Design review of a minibinder against a FAM200C-like protein

The target is the FAM200C-like protein of the spider Parasteatoda tepidariorum, and the sequence used here may be just one domain of it.

Target sequence: MAFKRKLSRFFELLDSVTEFLDTTDPVLSESLKQRKLETAYLTHSFEKMKEINVKLQGNKMNIIKAKGIISSFIAKFDIYKSNIGRKELMQFPTLKKCSMADIEILENKILIFTDHLDQLWNQDLKI

The site is a largely helical surface near the target's N terminus. Its middle is hydrophobic, formed by F10, L13, V17, F20, L21, L28 and L32, and its polar rim includes K6, R9, S16, E19, D25 and R35. The binder is a 65-residue minibinder that meets this surface with its first and third helices.

Starting design: SVDNLIDIIFDLIDILDEEDDDEEEQEKEVEELIKIYKKKNKKINDYLIKLTKKIFKFLYKKKKQ

Predicted structure:
């Protein structure tokens, strides 16, 4: 709740700051637009992590059910990583508005996004 | 760098969203924020400091509209 609202405000301020920077520091403005893509990706990944959290808390849990939920989540992460690698942006609506130059830069950052997904899985999501 | 700017934007949310919208008091909070960043990150230079203040004034003016 508080985190989701602060993240929404962050996106609003990012847009305003890039607007200001387009004339003041265009190089920095472009860098910030690239970071917006990464942030939108992380926002989507965070919502998927919340979905997994709810599934793990619900119902009577046993080790067989937990293994099944974790395996399904890992498979979903592999699909997300593959879609980014193939520039299949339909699962990331914020990224669909990006230019082809932005997509090329995204290829250079695929490993970073993949590492973030792996870190989220291996670490607490309370960042 | 861009990372420093992103941290600044994230911290500016708390200042800009305060119920007390006195510009002078919020400018003092921005100055305190800059002092904290100087202690933590020796890479913050005069340009980024000046830019942060300009960004704050732009965002404050936009909030008032």
């Amino acid at each position: 709740m508080a985190f989701k609202r602060k993240l929404s405000r962050f996106f609003e301020l990012l847009d305003s700051v890039t607007e200001f920077l387009d004339t003041t520091d265009p190089v920095l403005s472009e860098s910030l637009k690239q970071r917006k893509l990464e942030t939108a990706y992380l926002t989507h990944s965070f919502e998927k992590m919340k979905e997994i959290n709810v599934k793990l808390q619900g119902n009577k849990m046993n080790i067989i059910k937990a293994k099944g939920i974790i395996s399904s989540f890992i498979a979903k992460f592999d699909i997300y990583k593959s879609n980014i690698g193939r520039k299949e942006l339909m699962q990331f609506p914020t990224l669909k508005k990006c230019s082809m130059a932005d997509i090329e830069i995204l290829e250079n950052k695929i490993l970073i996004f993949t590492d973030h997904l792996d870190q989220l899985w291996n670490q607490d999501l309370k960042i | 760098s861009v990372d420093n700017l992103i941290d600044i934007i994230f911290d500016l949310i708390d200042i800009l969203d305060e119920e007390d919208d006195d510009e002078e008091e919020q400018e003092k909070e921005v100055e305190e924020l800059i002092k904290i960043y100087k202690k933590k990150n020796k890479k913050i230079n005069d340009y980024l400091i000046k830019l942060t203040k300009k960004i704050f004034k732009f965002l404050y003016k936009k909030k008032k509209q």

Every structure and every effect on binding described here is computed, and none is measured. A script chooses the swaps and makes them in the best design so far, called the incumbent.

The first design carries F58Y in the binder's third helix, where the phenylalanine lies against target S16, E19 and F20. Taken alone, this variant is predicted to bind about as tightly as the starting design, which remains the incumbent. The tyrosine stays against target S16 and F20, and its hydroxyl can now hydrogen bond with E19. A polar bond at the rim has to compete with water, which may explain why it adds so little.

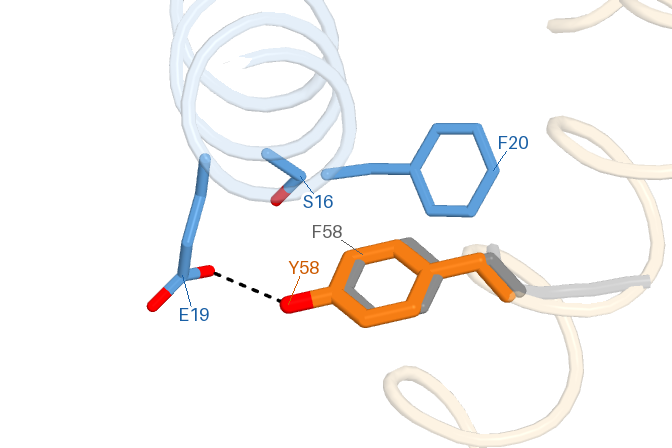
F58Y beside target S16, E19 and F20, with the old side chain in gray, the new one in orange and the target's residues in blue. Each close-up shows one of several predicted models, with close polar atoms joined by dashes; the text goes by what most predictions agree on, which may be fewer bonds.

V2A shortens a residue at the start of the first helix that touches target S31 and R35. The swap has a neutral influence on predicted binding and is not kept. Alanine still reaches target S31 but loses R35, so that peripheral contact seems to be worth little.

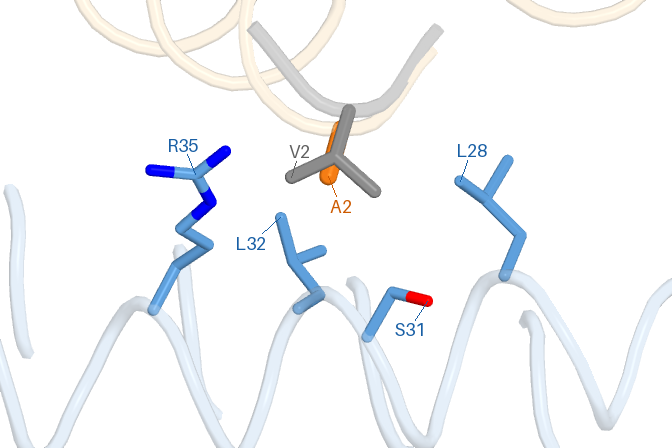
V2A with target L28, S31, L32 and R35.

The next design pairs I13D with K62L. Binder I13, in the first helix, sits against target K6, R9, F10 and L13, while binder K62, near the end of the third, hydrogen bonds with target S16 and forms a salt bridge with E19. After these swaps the binder is expected to bind far more loosely, and both are dropped. The model cannot place it on the target with confidence. Aspartate brings a charge up against hydrophobic side chains and leucine can make neither of the lysine's polar bonds, so either could be responsible.

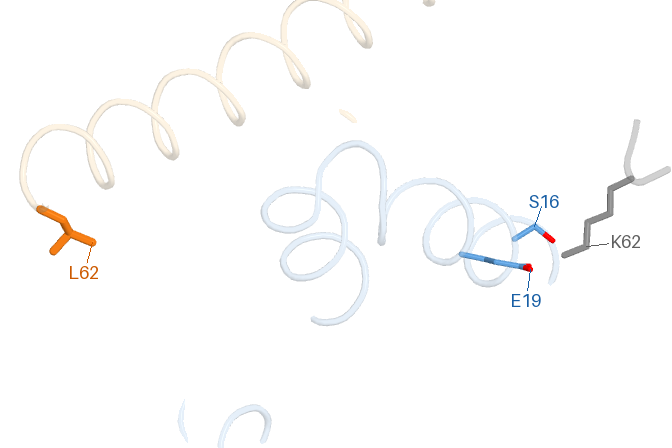
K62L, with the variant laid onto the earlier design's pose, beside target S16 and E19.

F10W comes together with a second try of F58Y. Binder F10, in the first helix, touches target K6 and the target's own F10, and binder F58 lies against target S16, E19 and F20. The pair is predicted to stabilize the complex, and this design becomes the incumbent. The tryptophan keeps the old contacts and extends to target F3 and L7, while the tyrosine again bonds with E19. Since F58Y was neutral alone, the gain probably comes from the larger ring at position 10 covering more hydrophobic surface.

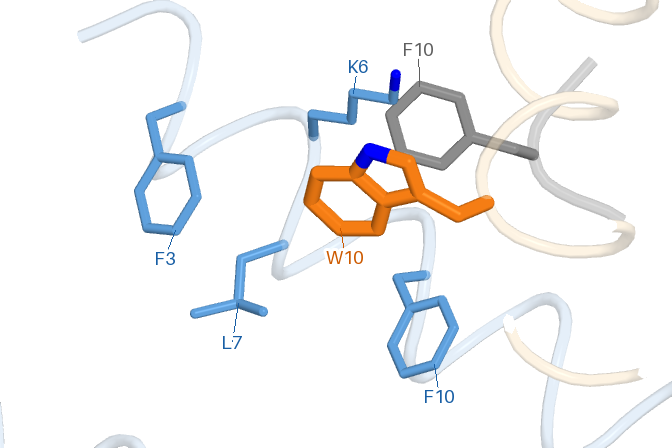
F10W with target F3, K6, L7 and F10.

Another design combines I6W, I9T and Q26K. In the first helix, I6 touches target F10, L32 and R35, and I9 touches target F10, L13, V17 and L32. Binder Q26, in the second helix, has no lasting contact with the target. The prediction is no real change from the incumbent, which stays. The tryptophan adds target L14, K36 and T39, the threonine gains L14 but gives up V17 and L32, and the lysine makes no steady contact. A gain at position 6 may be cancelling a loss at position 9, though this design cannot separate them.

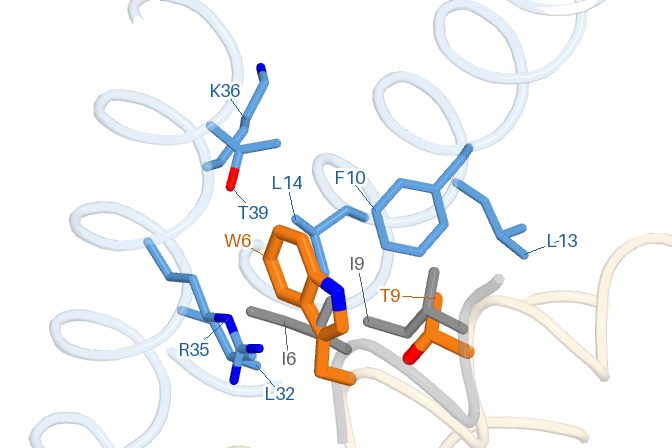
I6W and I9T with target F10, L13, L14, L32, R35, K36 and T39.

V2S, I13E and K62T follow as a set. In the incumbent, V2 touches target L28, S31 and R35, I13 rests on target K6, R9, F10 and L13, and K62 bonds with target S16 and E19. These swaps render the binder far less potent in the prediction, leave it with no reliable placement, and are discarded. As with I13D and K62L, an acid at position 13 coincides with losing the lysine at 62, so the blame cannot be divided. The nearby positive charges of target K6 and R9 are apparently not enough to rescue either design.

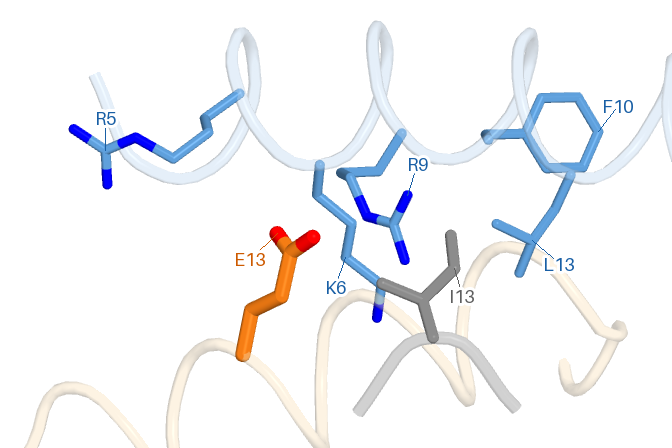
I13E, with the variant laid onto the earlier design's pose, among target R5, K6, R9, F10 and L13.

The next design makes W10F, I13V and I34L. Binder W10 covers target F3, K6, L7 and F10, binder I13 touches target K6, R9, F10 and L13, and I34 in the second helix makes no steady target contact. With all three, the variant is predicted to bind about as tightly as the incumbent, and it is not adopted. Phenylalanine lets go of target F3 and L7, valine keeps the isoleucine's partners and adds target M1, and leucine stays out of the interface. If tryptophan helps at position 10, one of the other swaps may be making up for its removal.

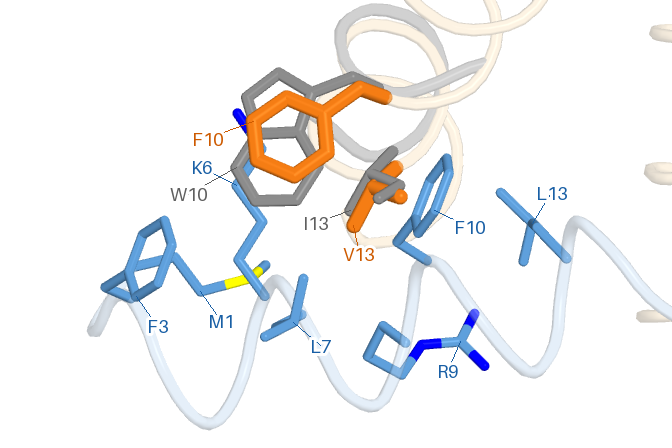
I13V and W10F with target M1, F3, K6, L7, R9, F10 and L13.

W10Q and L59Q put a glutamine on each binding helix. Binder W10 lies over target F3, K6, L7 and F10, and L59, in the third helix, meets target L13 and V17. The pair strongly disfavors predicted binding and is dropped. No dependable model of the complex emerges. Both swaps put a polar amide against a mostly hydrophobic surface, a plausible cause, although their shares are unknown.

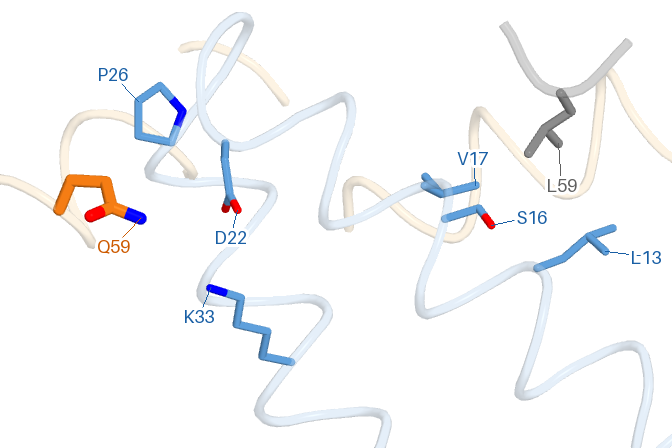
L59Q, with the variant laid onto the earlier design's pose, shown with target residues including L13, S16 and V17.

E32K reverses a charge in the binder's second helix, where the glutamate has no steady partner on the target. After this swap the binder is expected to bind as before, and the incumbent stands. The lysine finds no partner either, which fits a position away from the interface.

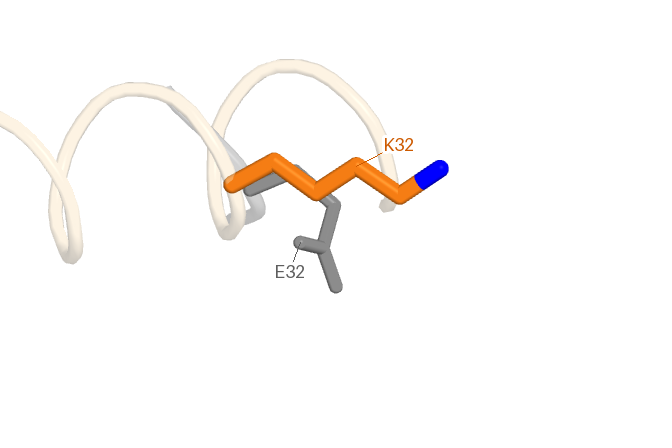
E32K, with no target residue close enough to be drawn.

I6W returns, now with D7S and K54Q. Binder I6 touches target F10, L32 and R35, its neighbor D7 has no lasting target contact, and K54 in the third helix leans on target F20. The computed outcome is a more stable complex, and all three swaps pass into the new incumbent. The tryptophan leaves target L32 but gains L14, K36 and T39. The serine makes no steady contact, and the glutamine still leans on target F20. Elsewhere, binder I9 picks up target L14 and binder L59 picks up S16. Broader coverage at position 6, this time with I9 intact, is an attractive explanation, but none of the swaps is isolated.

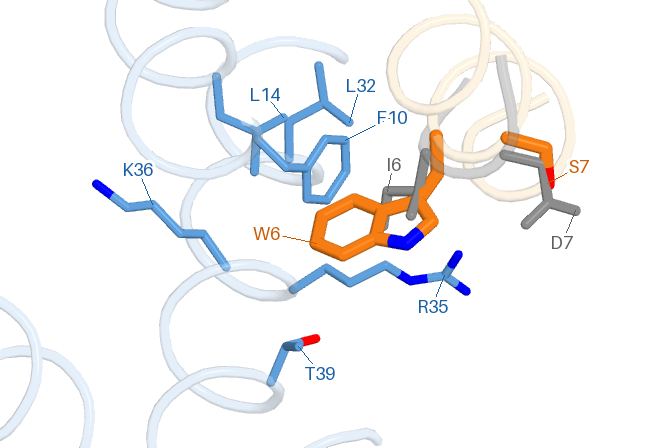
I6W and D7S with target F10, L14, L32, R35, K36 and T39.

L59F exchanges the leucine that now touches target L13, S16 and V17 for an aromatic ring. Against the target this is a predicted regression from the incumbent, so leucine stays. The phenylalanine reaches only target L13. Binder I9 also loses target L14, I55 loses target F20, and Y58 loses its hydrogen bond to target E19. The ring seems to fit poorly and to disturb the seating of its neighbors, so hydrophobicity alone is apparently not enough here.

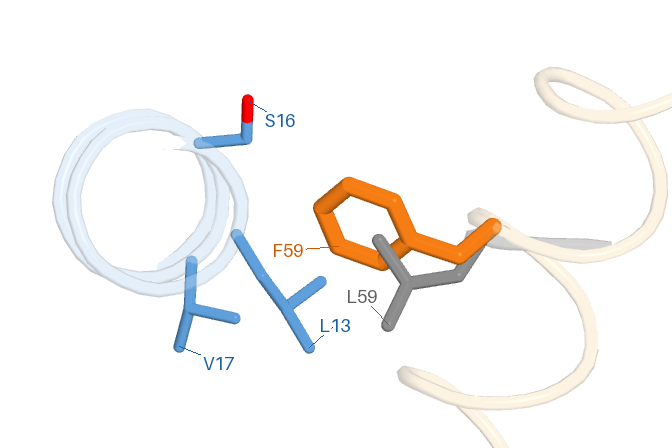
L59F, with the old binder laid onto the new pose, beside target L13, S16 and V17.

L59Y and K62P change two residues a turn apart, the leucine on target L13, S16 and V17 and the lysine bonded to target S16 and E19. They are predicted to render the binder far less potent and are not kept. Like phenylalanine, the tyrosine touches only target L13, and binder I9 and I55 again lose target L14 and F20. Proline makes no steady contact and tends to break helices, which probably compounds the poor fit of a ring at position 59.

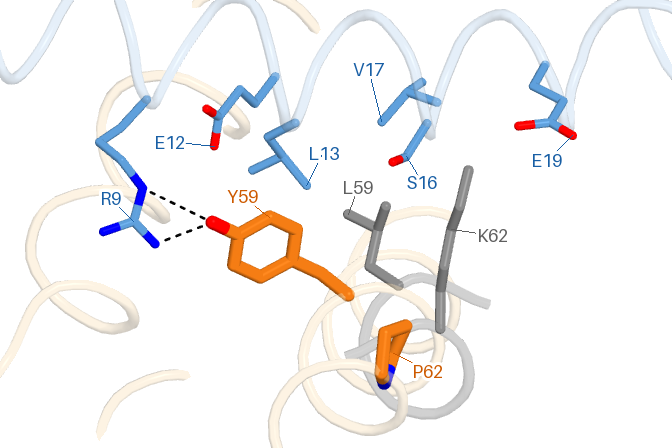
L59Y and K62P with target R9, E12, L13, S16, V17 and E19.

L59D places an acid where the leucine meets target L13, S16 and V17. Taken alone, this variant is predicted to bind far less tightly than the incumbent, which is retained. The model finds no convincing way to seat it. Burying a carboxylate against leucine and valine means stripping its water with no opposite charge in return. That likely cost also suggests that glutamine at this position contributed to the earlier loss with W10Q and L59Q.

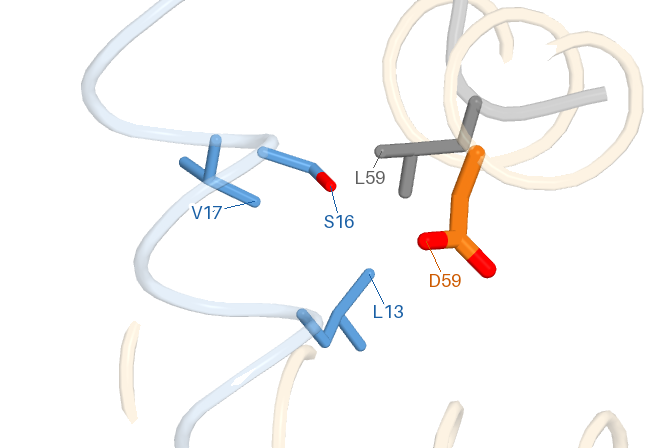
L59D with target L13, S16 and V17.

W6M puts a flexible side chain in place of the tryptophan that spans target F10, L14, R35, K36 and T39. Its influence on predicted binding is neutral, and tryptophan stays. Methionine gives up target K36 and T39 but reaches L32, as binder V2 and L5 now do too. The position seems to accept different large hydrophobic residues, so the earlier gain need not depend on the tryptophan ring itself.

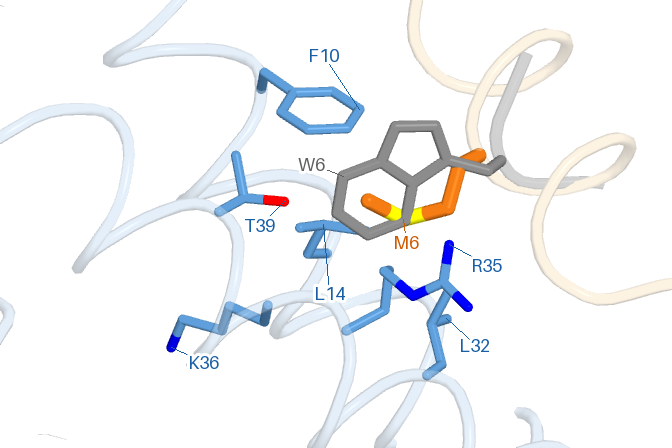
W6M with target F10, L14, L32, R35, K36 and T39.

I13V is tried on its own, trimming one carbon from a side chain that here touches target K6, R9 and F10. After this swap the binder is predicted to bind more tightly, and the design becomes the incumbent. Valine keeps those partners and adds target M1, while binder D14 comes to rest against target K6. The smaller side chain may let the two surfaces settle closer. This also fits the idea that I13V offset W10F in the earlier combination.

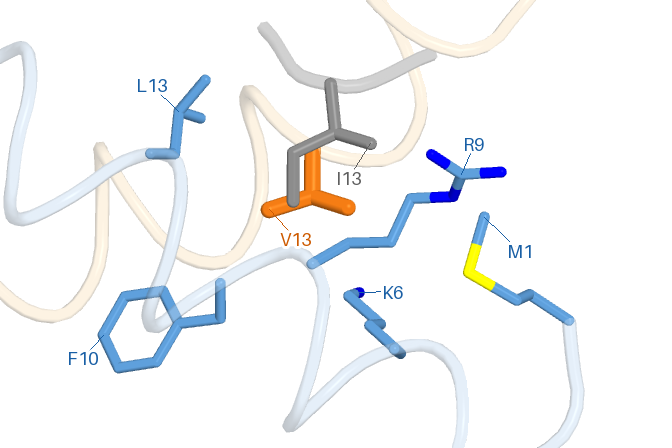
I13V with target M1, K6, R9, F10 and L13.

D3F replaces an aspartate near the start of the first helix that forms a salt bridge with target R35. The swap is predicted to destabilize the complex and is dropped. The phenylalanine finds no steady contact, and binder I9 loses target L14. The likely cost is a charge pair given up with no new packing to replace it.

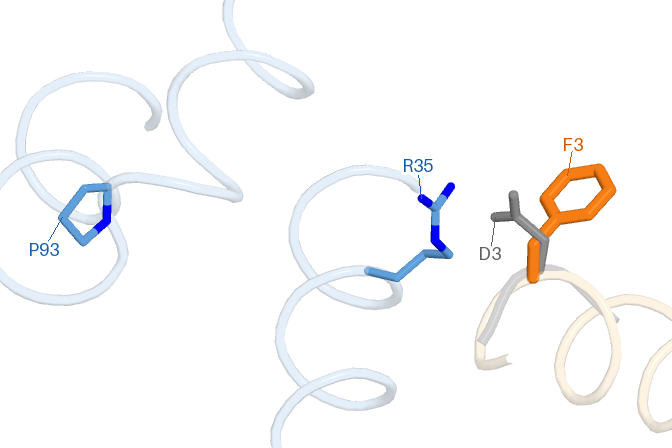
D3F with target R35 and P93.

The best design overall is the one produced by I13V on its own, which carries I6W, D7S, F10W, I13V, K54Q and F58Y relative to the start. It is predicted to bind far better than the starting design, and its interface is modelled with confidence.

Best design: SVDNLWSIIWDLVDILDEEDDDEEEQEKEVEELIKIYKKKNKKINDYLIKLTKQIFKYLYKKKKQ

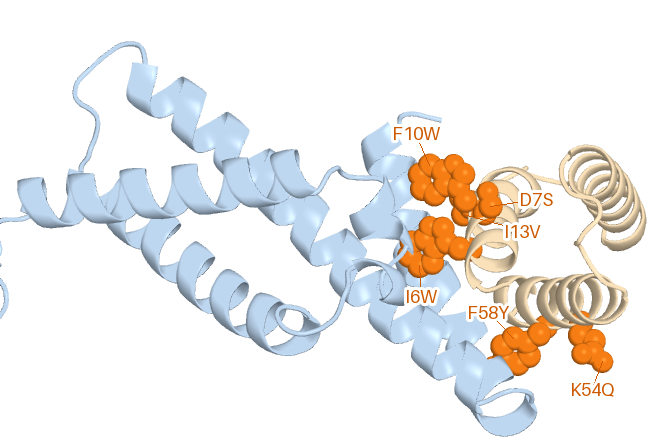
The whole final complex, with the target in pale blue, the binder in pale orange and the side chains that differ from the start as orange spheres.

For this target, the predictions favor hydrophobic side chains of the right size along the binder's first and third helices. Position 10 does best with tryptophan, reaching target F3 and L7, and position 6 takes tryptophan or methionine against target F10, L14 and R35. Position 13 prefers valine to isoleucine beside target K6, R9 and F10. Position 59 favors leucine against target L13 and V17, where aromatic rings fare worse and aspartate far worse. Binder I9, L51 and I55 complete the hydrophobic face, though none is tested alone.

At the rim, the predictions favor keeping binder D3 paired with target R35. Binder K62, bonded to target S16 and E19, is prudent to keep and acids at position 13 are prudent to avoid, although those positions fare badly only in combined swaps. The salt bridges from binder D14 and D17 to target K6 and R9 are present in the best design but untested. Alanine at position 2, either phenylalanine or tyrosine at 58, and a charge reversal at 32 make little predicted difference. The main things to avoid are charge or polarity in the hydrophobic middle and extra bulk where a smaller aliphatic side chain already fits.